# Side-chain substitutions in a minibinder against a myomesin-3 Ig-like domain

The starting design is a helical minibinder of 85 residues, modelled with its first and third helices lying against an Ig-like C2-type domain of human myomesin-3.

Target sequence: PSVEFTSVLKPVFAREKEPFSLSCLFSEDVLDAESIQWFRDGSLLRSSRRRKILYTDRQASLKVSCTYKEDEGLYMVRVPSPFGPREQSTYVL

Starting design: SNLTPAERALRRRLAQEKAELFVPFLRVLGKRLMKDVGVSDEDAEKIAEELVEDYKERHEKHPDDPNKNLQNFKDKLKEKLREAQ

The predicted pose of the binder on its target:
Amino acid sequence: PSVEFTSVLKPVFAREKEPFSLSCLFSEDVLDAESIQWFRDGSLLRSSRRRKILYTDRQASLKVSCTYKEDEGLYMVRVPSPFGPREQSTYVL
Amino acid sequence: SNLTPAERALRRRLAQEKAELFVPFLRVLGKRLMKDVGVSDEDAEKIAEELVEDYKERHEKHPDDPNKNLQNFKDKLKEKLREAQ
């Protein structure tokens, strides 16, 4: 069976200087977790001091330890698949 | 694409759940941002409701494209913010 999302990527009200996180679940384990991509307003995000991109136990997460105004925007998670990528978006304020 | 009936049902269920989760969030977002640029509480509420109703209508017409529906909401909100400034 192909990888499908099994949960909604929920919207977030983030407070400046506080942490926030985004997460979603998959129907199957993603064999190459590094192939999971996160975007903000169309720009590919990378792990950094403030932002961790994580995968464990069929759950992809993006965690920001300290929110700045630039973190606001439309976020998308993308999982490659043999039949095309699977994508889901949400908003962080 | 070649979706199984189970995959189609899952996608439809998640789209429904997404709409239910996003409507109250988007209403708060719209009102808050309009008030932040100086729009009265009453007018901010009216504008937010207008944008949310548009989002609901687009979701009903295009339930299979939730990412685009959300982007359209963002675009219209930005237009309203520009007009208020």

Helix 1 supplies most of the interface. Near its beginning, Arg11 forms a salt bridge with target Glu4, and Leu14 rests on the target loop from Phe5 to Val8. Further along, Leu21, Phe22, Phe25, Val28 and Leu29 cover a largely nonpolar target surface that includes Pro11, Phe13, Tyr91 and Leu93. Helix 3 brings Asn67 and Leu70 to the target strand around Ser89.

All structures and outcomes here are computational predictions, and none has been measured in the laboratory. Each round makes substitutions in the baseline, the best binder design so far, and is judged against it.

## 1. F22L/F25P

Both substitutions fall in helix 1, where Phe22 touches target Pro11 and Thr90, and Phe25 covers a target patch of Pro11, Val12, Phe13, Tyr91 and Leu93. The variant ranks far lower than the starting design, and the model cannot place it reliably. Proline lacks the amide hydrogen that a helix needs and may distort this segment, although the two changes are not separated here.

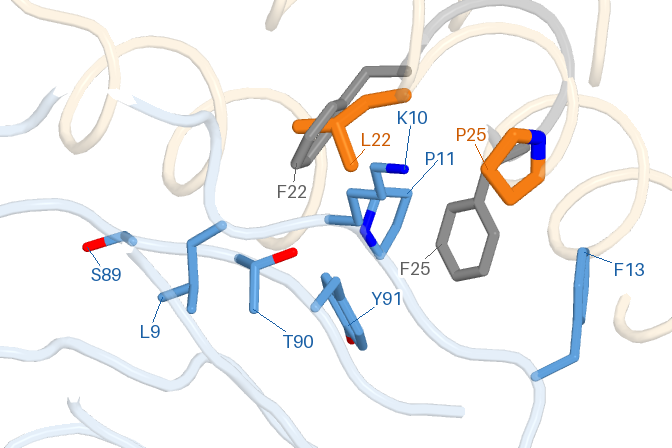
F25P and F22L, overlaid on the earlier pose, with old side chains in gray, new ones in orange and target residues, including Pro11, Phe13 and Tyr91, in blue. Dashes in these pictures mark polar contacts in a single prediction; some don't hold up in repeat predictions, and the text doesn't count them.

## 2. E7Q/L33K

At opposite ends of helix 1, Glu7 hydrogen-bonds to target Ser2 close to the like-charged target Glu4, while Leu33 has no consistent partner. The variant is predicted to bind far better and becomes the baseline. Gln7 lies against target Glu4 and hydrogen-bonds to it, and Lys33 forms a salt bridge with target Glu72. Both changes plausibly suit their acidic neighbours, but this round cannot divide the credit.

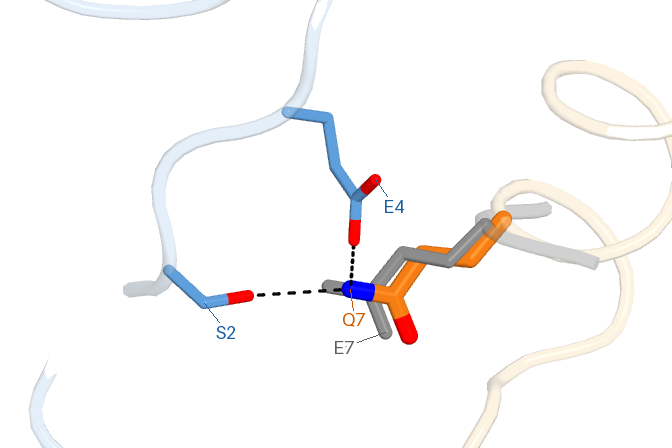
E7Q beside target Ser2 and Glu4.

## 3. R13G/L14Y/N67V

Binder Arg13 grazes target Thr6, Leu14 spans the target loop from Phe5 to Val8, and Asn67 hydrogen-bonds to the target backbone at Glu87 and Ser89. The triple substitution underperforms badly in silico. Tyr14 keeps only Val8 of that loop and hydrogen-bonds to target Gln88, Val67 touches the strand without bonding to it, and Gln7 loses its bond to target Glu4. Poorer loop coverage, lost hydrogen bonds and a helix loosened by glycine could all contribute.

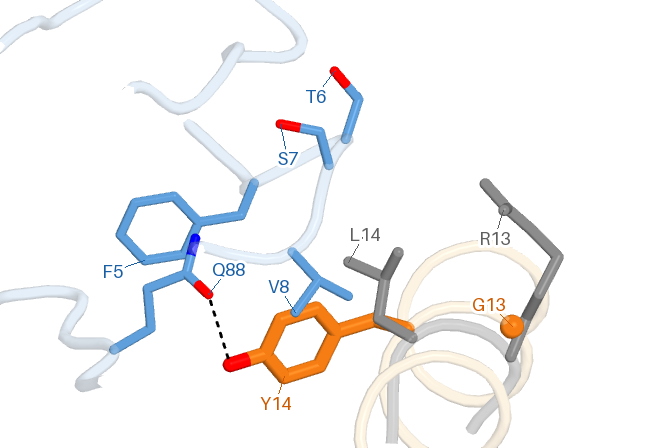
L14Y and R13G with target Phe5 to Val8 and Gln88.

## 4. L21D/L29Q

Polar residues replace two helix 1 leucines: Leu21, which meets target Val8 and Lys10, and Leu29, which meets target Tyr91 and Leu93. The result is a much poorer predicted binder. Asp21 gains a salt bridge with target Lys10 but leaves Val8, and Gln29 retains only target Leu93. Binder Leu70 also parts from target Leu74 and Thr90. The new charge pair apparently cannot repay the loss of nonpolar contact.

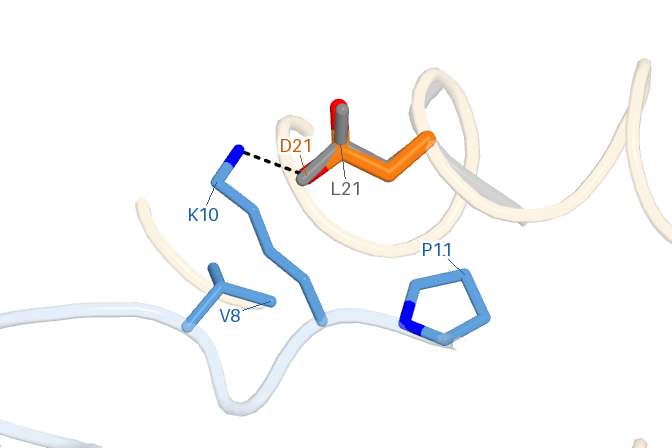
L21D near target Val8, Lys10 and Pro11.

## 5. L10I/F22K

In the baseline, binder Leu10 rests on target Thr6, and Phe22 on target Pro11 and Thr90. By the model, this variant is far less likely to bind, and no dependable binding geometry emerges. The cost of burying a lysine charge is a plausible cause, though an effect of Ile10 cannot be excluded.

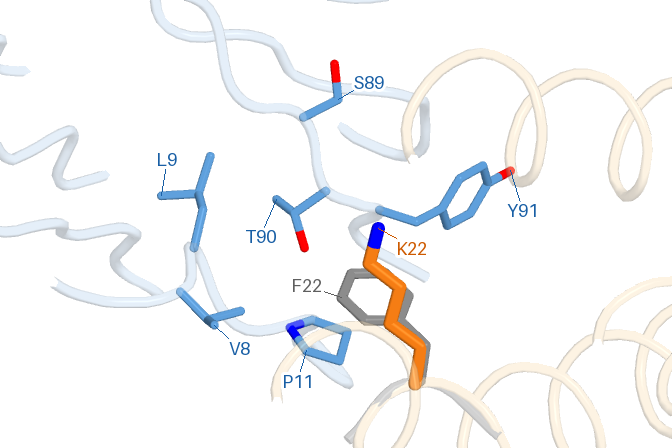
F22K, overlaid on the earlier pose, among target Pro11, Thr90 and Tyr91.

## 6. Q7K/F25W/Q71I

Binder Gln7 hydrogen-bonds to target Glu4, Phe25 occupies the patch around target Phe13, and Gln71 in helix 3 brushes target Leu74. The variant ranks lower. Lys7 now hydrogen-bonds to target Ser2, Trp25 reaches the same residues as phenylalanine did, Ile71 settles against target Leu74, and binder Asn2 meets target Phe83. These contacts do not readily explain the decline.

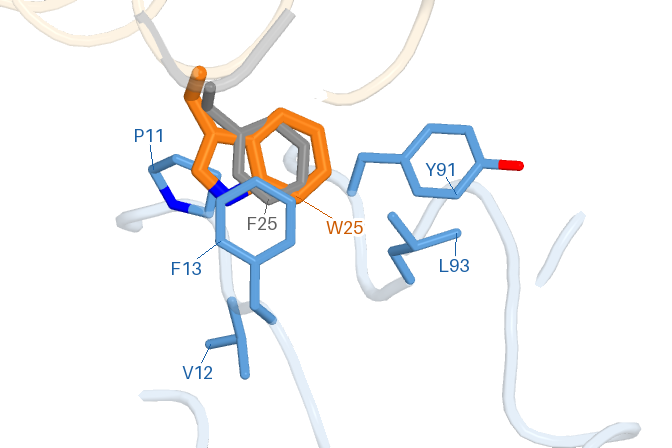
F25W over target Pro11, Val12, Phe13, Tyr91 and Leu93.

## 7. K33N

This round changes only binder Lys33, the salt-bridge partner of target Glu72. Predicted binding is worse. The shorter, neutral Asn33 scarcely reaches Glu72, and the distant bond from Gln7 to target Glu4 also disappears. A positive charge within reach of Glu72 therefore seems useful.

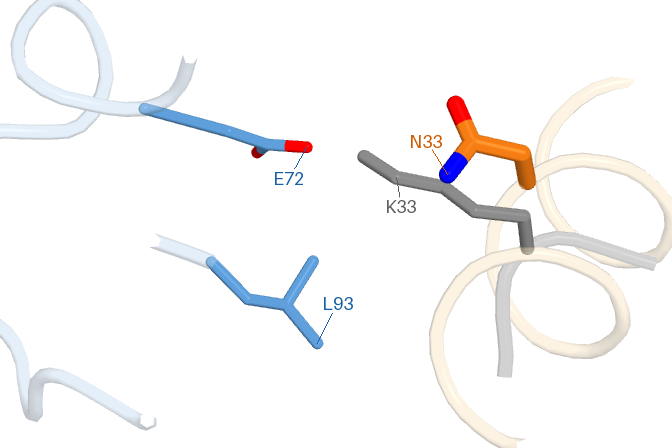
K33N with target Glu72 and Leu93.

## 8. F22N/V28E

Binder Phe22 contacts target Pro11 and Thr90, while Val28 leans on target Phe13. With both made polar, the design ranks about level with the baseline, which is retained. Asn22 only skims target Pro11, and Glu28 still lies against Phe13. Binder Lys18 gains hydrogen bonds to target Gln88 and the backbone of target Leu9, which may compensate for the missing ring.

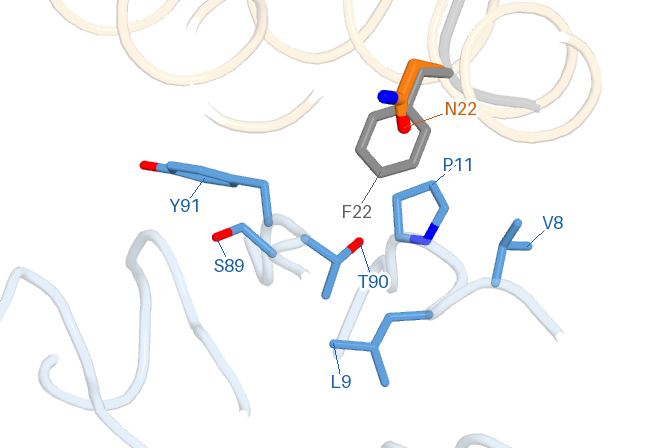
F22N with target Leu9, Pro11 and Thr90.

## 9. F25E

Glutamate replaces binder Phe25 over target Pro11, Val12, Phe13, Tyr91 and Leu93. This single change makes a far poorer predicted binder, for which the model finds no trustworthy placement. The likely reason is that a carboxylate must shed water to enter this nonpolar patch and finds no countercharge there.

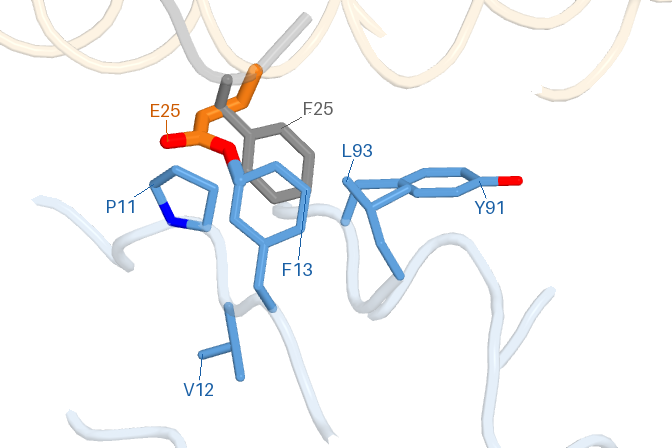
F25E with target Pro11, Phe13, Tyr91 and Leu93.

## 10. F22L

Leucine replaces binder Phe22, the neighbour of target Pro11 and Thr90, with no accompanying change. The variant outperforms the baseline in silico and is carried forward. Leu22 keeps only the Pro11 contact, and binder Leu10 leaves target Thr6, but Lys18 hydrogen-bonds to the target's Gln88 and Leu9 backbone, as it did alongside Asn22. Leucine may give Lys18 room while preserving more nonpolar contact than asparagine. The result also points to proline as the main liability in round 1.

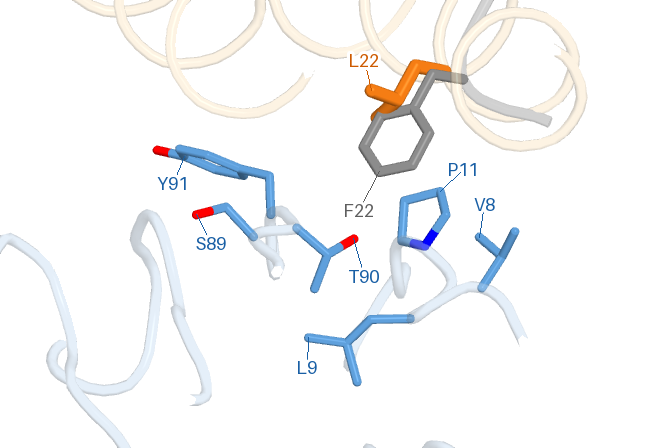
F22L with target Leu9, Pro11 and Thr90.

## 11. F25T/K33D/Q71M

Binder Phe25 covers the nonpolar patch, Lys33 pairs with target Glu72, and Gln71 touches target Leu74. Replacing all three leaves predicted binding essentially unchanged, and the baseline stands. Thr25 reaches the whole patch except target Val12, Met71 makes only glancing contact, and Asp33 has no stable partner. Binder Arg32 moves from target Leu93 to pair with Glu72, and Val28 picks up Leu93. These neighbours may be covering for the substituted residues.

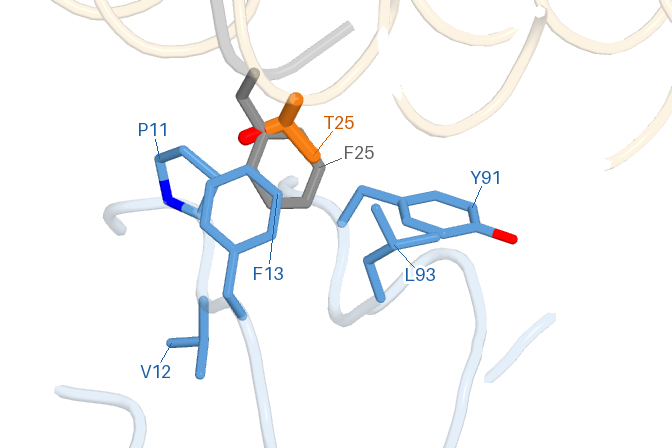
F25T over target Pro11, Val12, Phe13, Tyr91 and Leu93.

## 12. R32V

Late in helix 1, Arg32 lies against target Leu93. With valine there, the design is about as likely to bind, by the model, and the change is not kept. Val32 makes no lasting target contact, which suggests that the arginine is dispensable while Lys33 serves target Glu72.

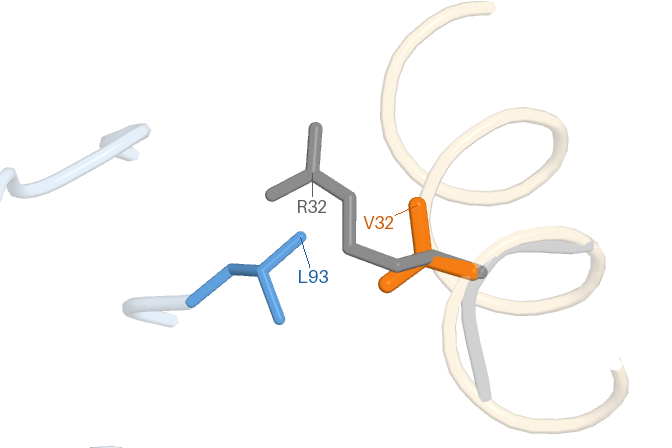
R32V beside target Leu93.

## 13. Q7E

Binder Gln7, hydrogen-bonded to target Glu4, reverts to its original glutamate. The ranking hardly moves, and the baseline keeps glutamine. Glu7 loses the bond and again puts like charges close together, perhaps at little cost because water can screen them at the end of the interface. By inference, the gain in round 2 owes more to K33's introduction than to the change at position 7.

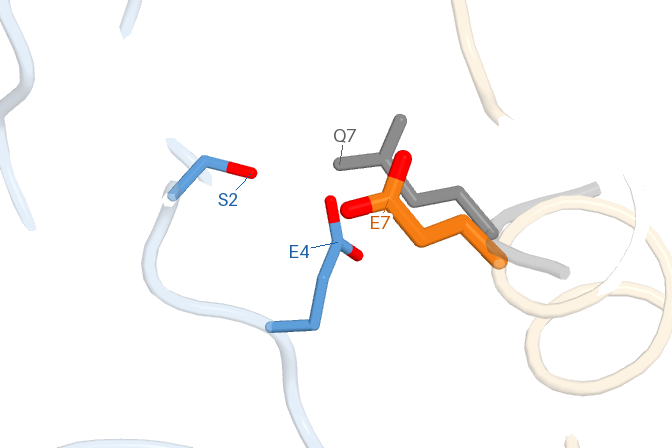
Q7E beside target Ser2 and Glu4.

## 14. L21Q/L22W

In the middle of helix 1, Leu21 touches target Lys10 and Leu22 touches target Pro11. The variant is predicted to bind far worse. Gln21 stays against Lys10 and Trp22 extends to target Thr90 and Tyr91, while binder Lys18 loses its bonds to target Leu9 and Gln88. Those bonds are also absent with Phe22, so their loss seems an incomplete explanation. Tryptophan's bulk may matter, as may polarity at position 21, a feature shared with round 4.

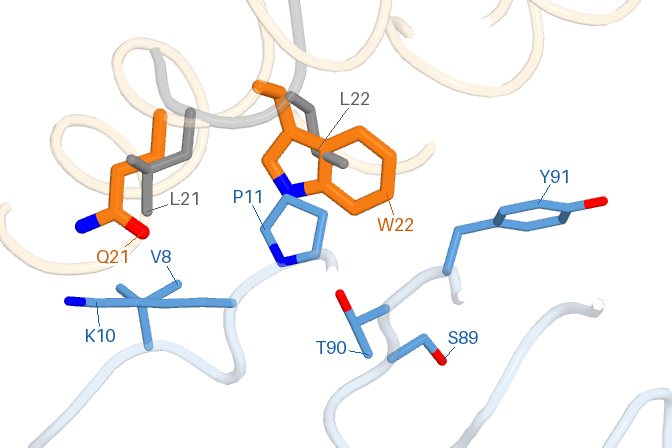
L22W and L21Q with target Lys10, Pro11, Thr90 and Tyr91.

## 15. L22F/L70D/K74I

Binder Leu22 contacts target Pro11. In helix 3, Leu70 rests on target Leu74, Ser89 and Thr90, and Lys74 touches target Leu74 while forming a salt bridge with target Asp41. The combination ranks higher and becomes the baseline. Phe22 spans target Pro11, Thr90 and Tyr91, Asp70 hydrogen-bonds to target Ser89, and Ile74 exchanges the salt bridge for contact with target Tyr91. Binder Leu10 gains target Glu4 and Thr6, and Asn67 gains target Met76, although Lys18 gives up its bonds to target Leu9 and Gln88. Enclosing Tyr91 from both helices may underlie the improvement, but no substitution can be credited individually.

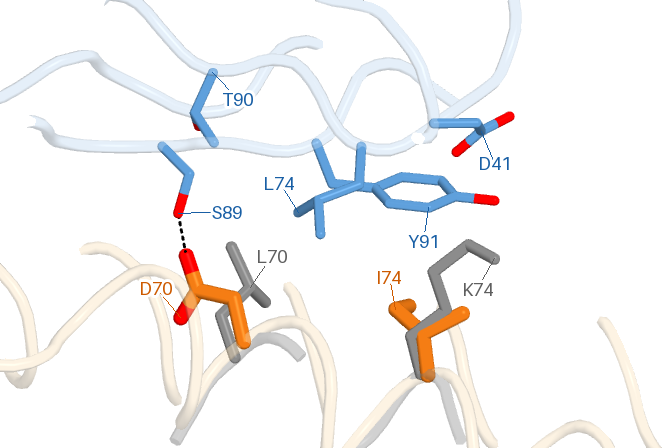
L70D and K74I with target Asp41, Leu74, Ser89, Thr90 and Tyr91.

## 16. R32K

Lysine replaces binder Arg32, which lies against target Leu93. The variant performs about equally in silico and is not adopted. Lys32 maintains the same contact, presumably because either side chain offers a long aliphatic stem.

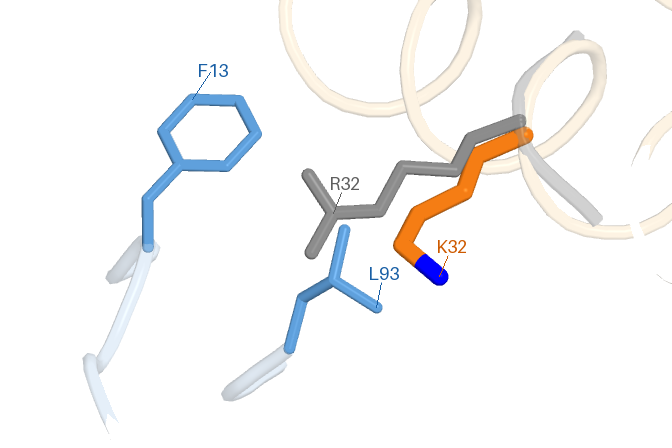
R32K near target Phe13 and Leu93.

## The final design and the target's preferences

The best design overall is that of round 15. It differs from the start by E7Q/L33K/L70D/K74I, position 22 having returned to phenylalanine. It is a far better predicted binder than the starting design, with a confidently modelled interface.

Final design: SNLTPAQRALRRRLAQEKAELFVPFLRVLGKRKMKDVGVSDEDAEKIAEELVEDYKERHEKHPDDPNKNDQNFIDKLKEKLREAQ

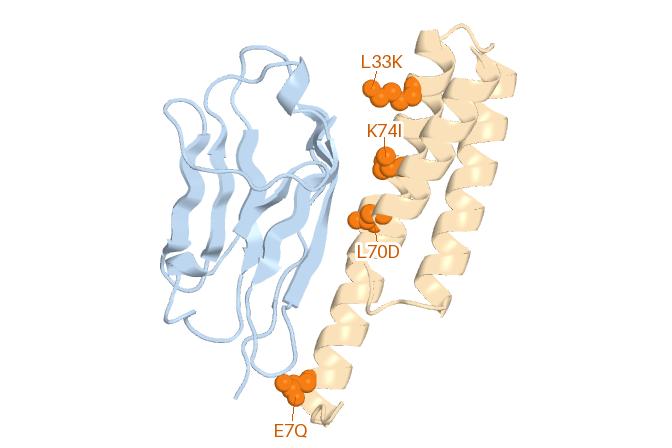
The final complex, with the target in pale blue, the binder in pale orange and side chains that differ from the start as orange spheres.

The predictions favor a largely nonpolar face on helix 1, with leucines at positions 14, 21 and 29 covering the target from its Phe5 loop to Tyr91 and Leu93. Variants replacing these leucines rank far lower, though always with other changes present. Binder position 25 suits an uncharged residue that fits the patch: phenylalanine serves, and threonine is tolerated in one combination. Position 22 suits leucine or phenylalanine, the preference possibly depending on helix 3.

Around this core, the model favors a positive binder residue near target Glu72, supplied by Lys33 or apparently by Arg32 in its absence. On helix 3 it favors Asn67 and Asp70 beside target Ser89, together with Ile74 against target Tyr91. Binder positions 7 and 32 tolerate the single substitutions tried. The clearest things to avoid are glutamate or proline at position 25 and leaving target Glu72 unpaired. Less certainly, the predictions also disfavor lysine or tryptophan at binder position 22 and polar side chains at position 21.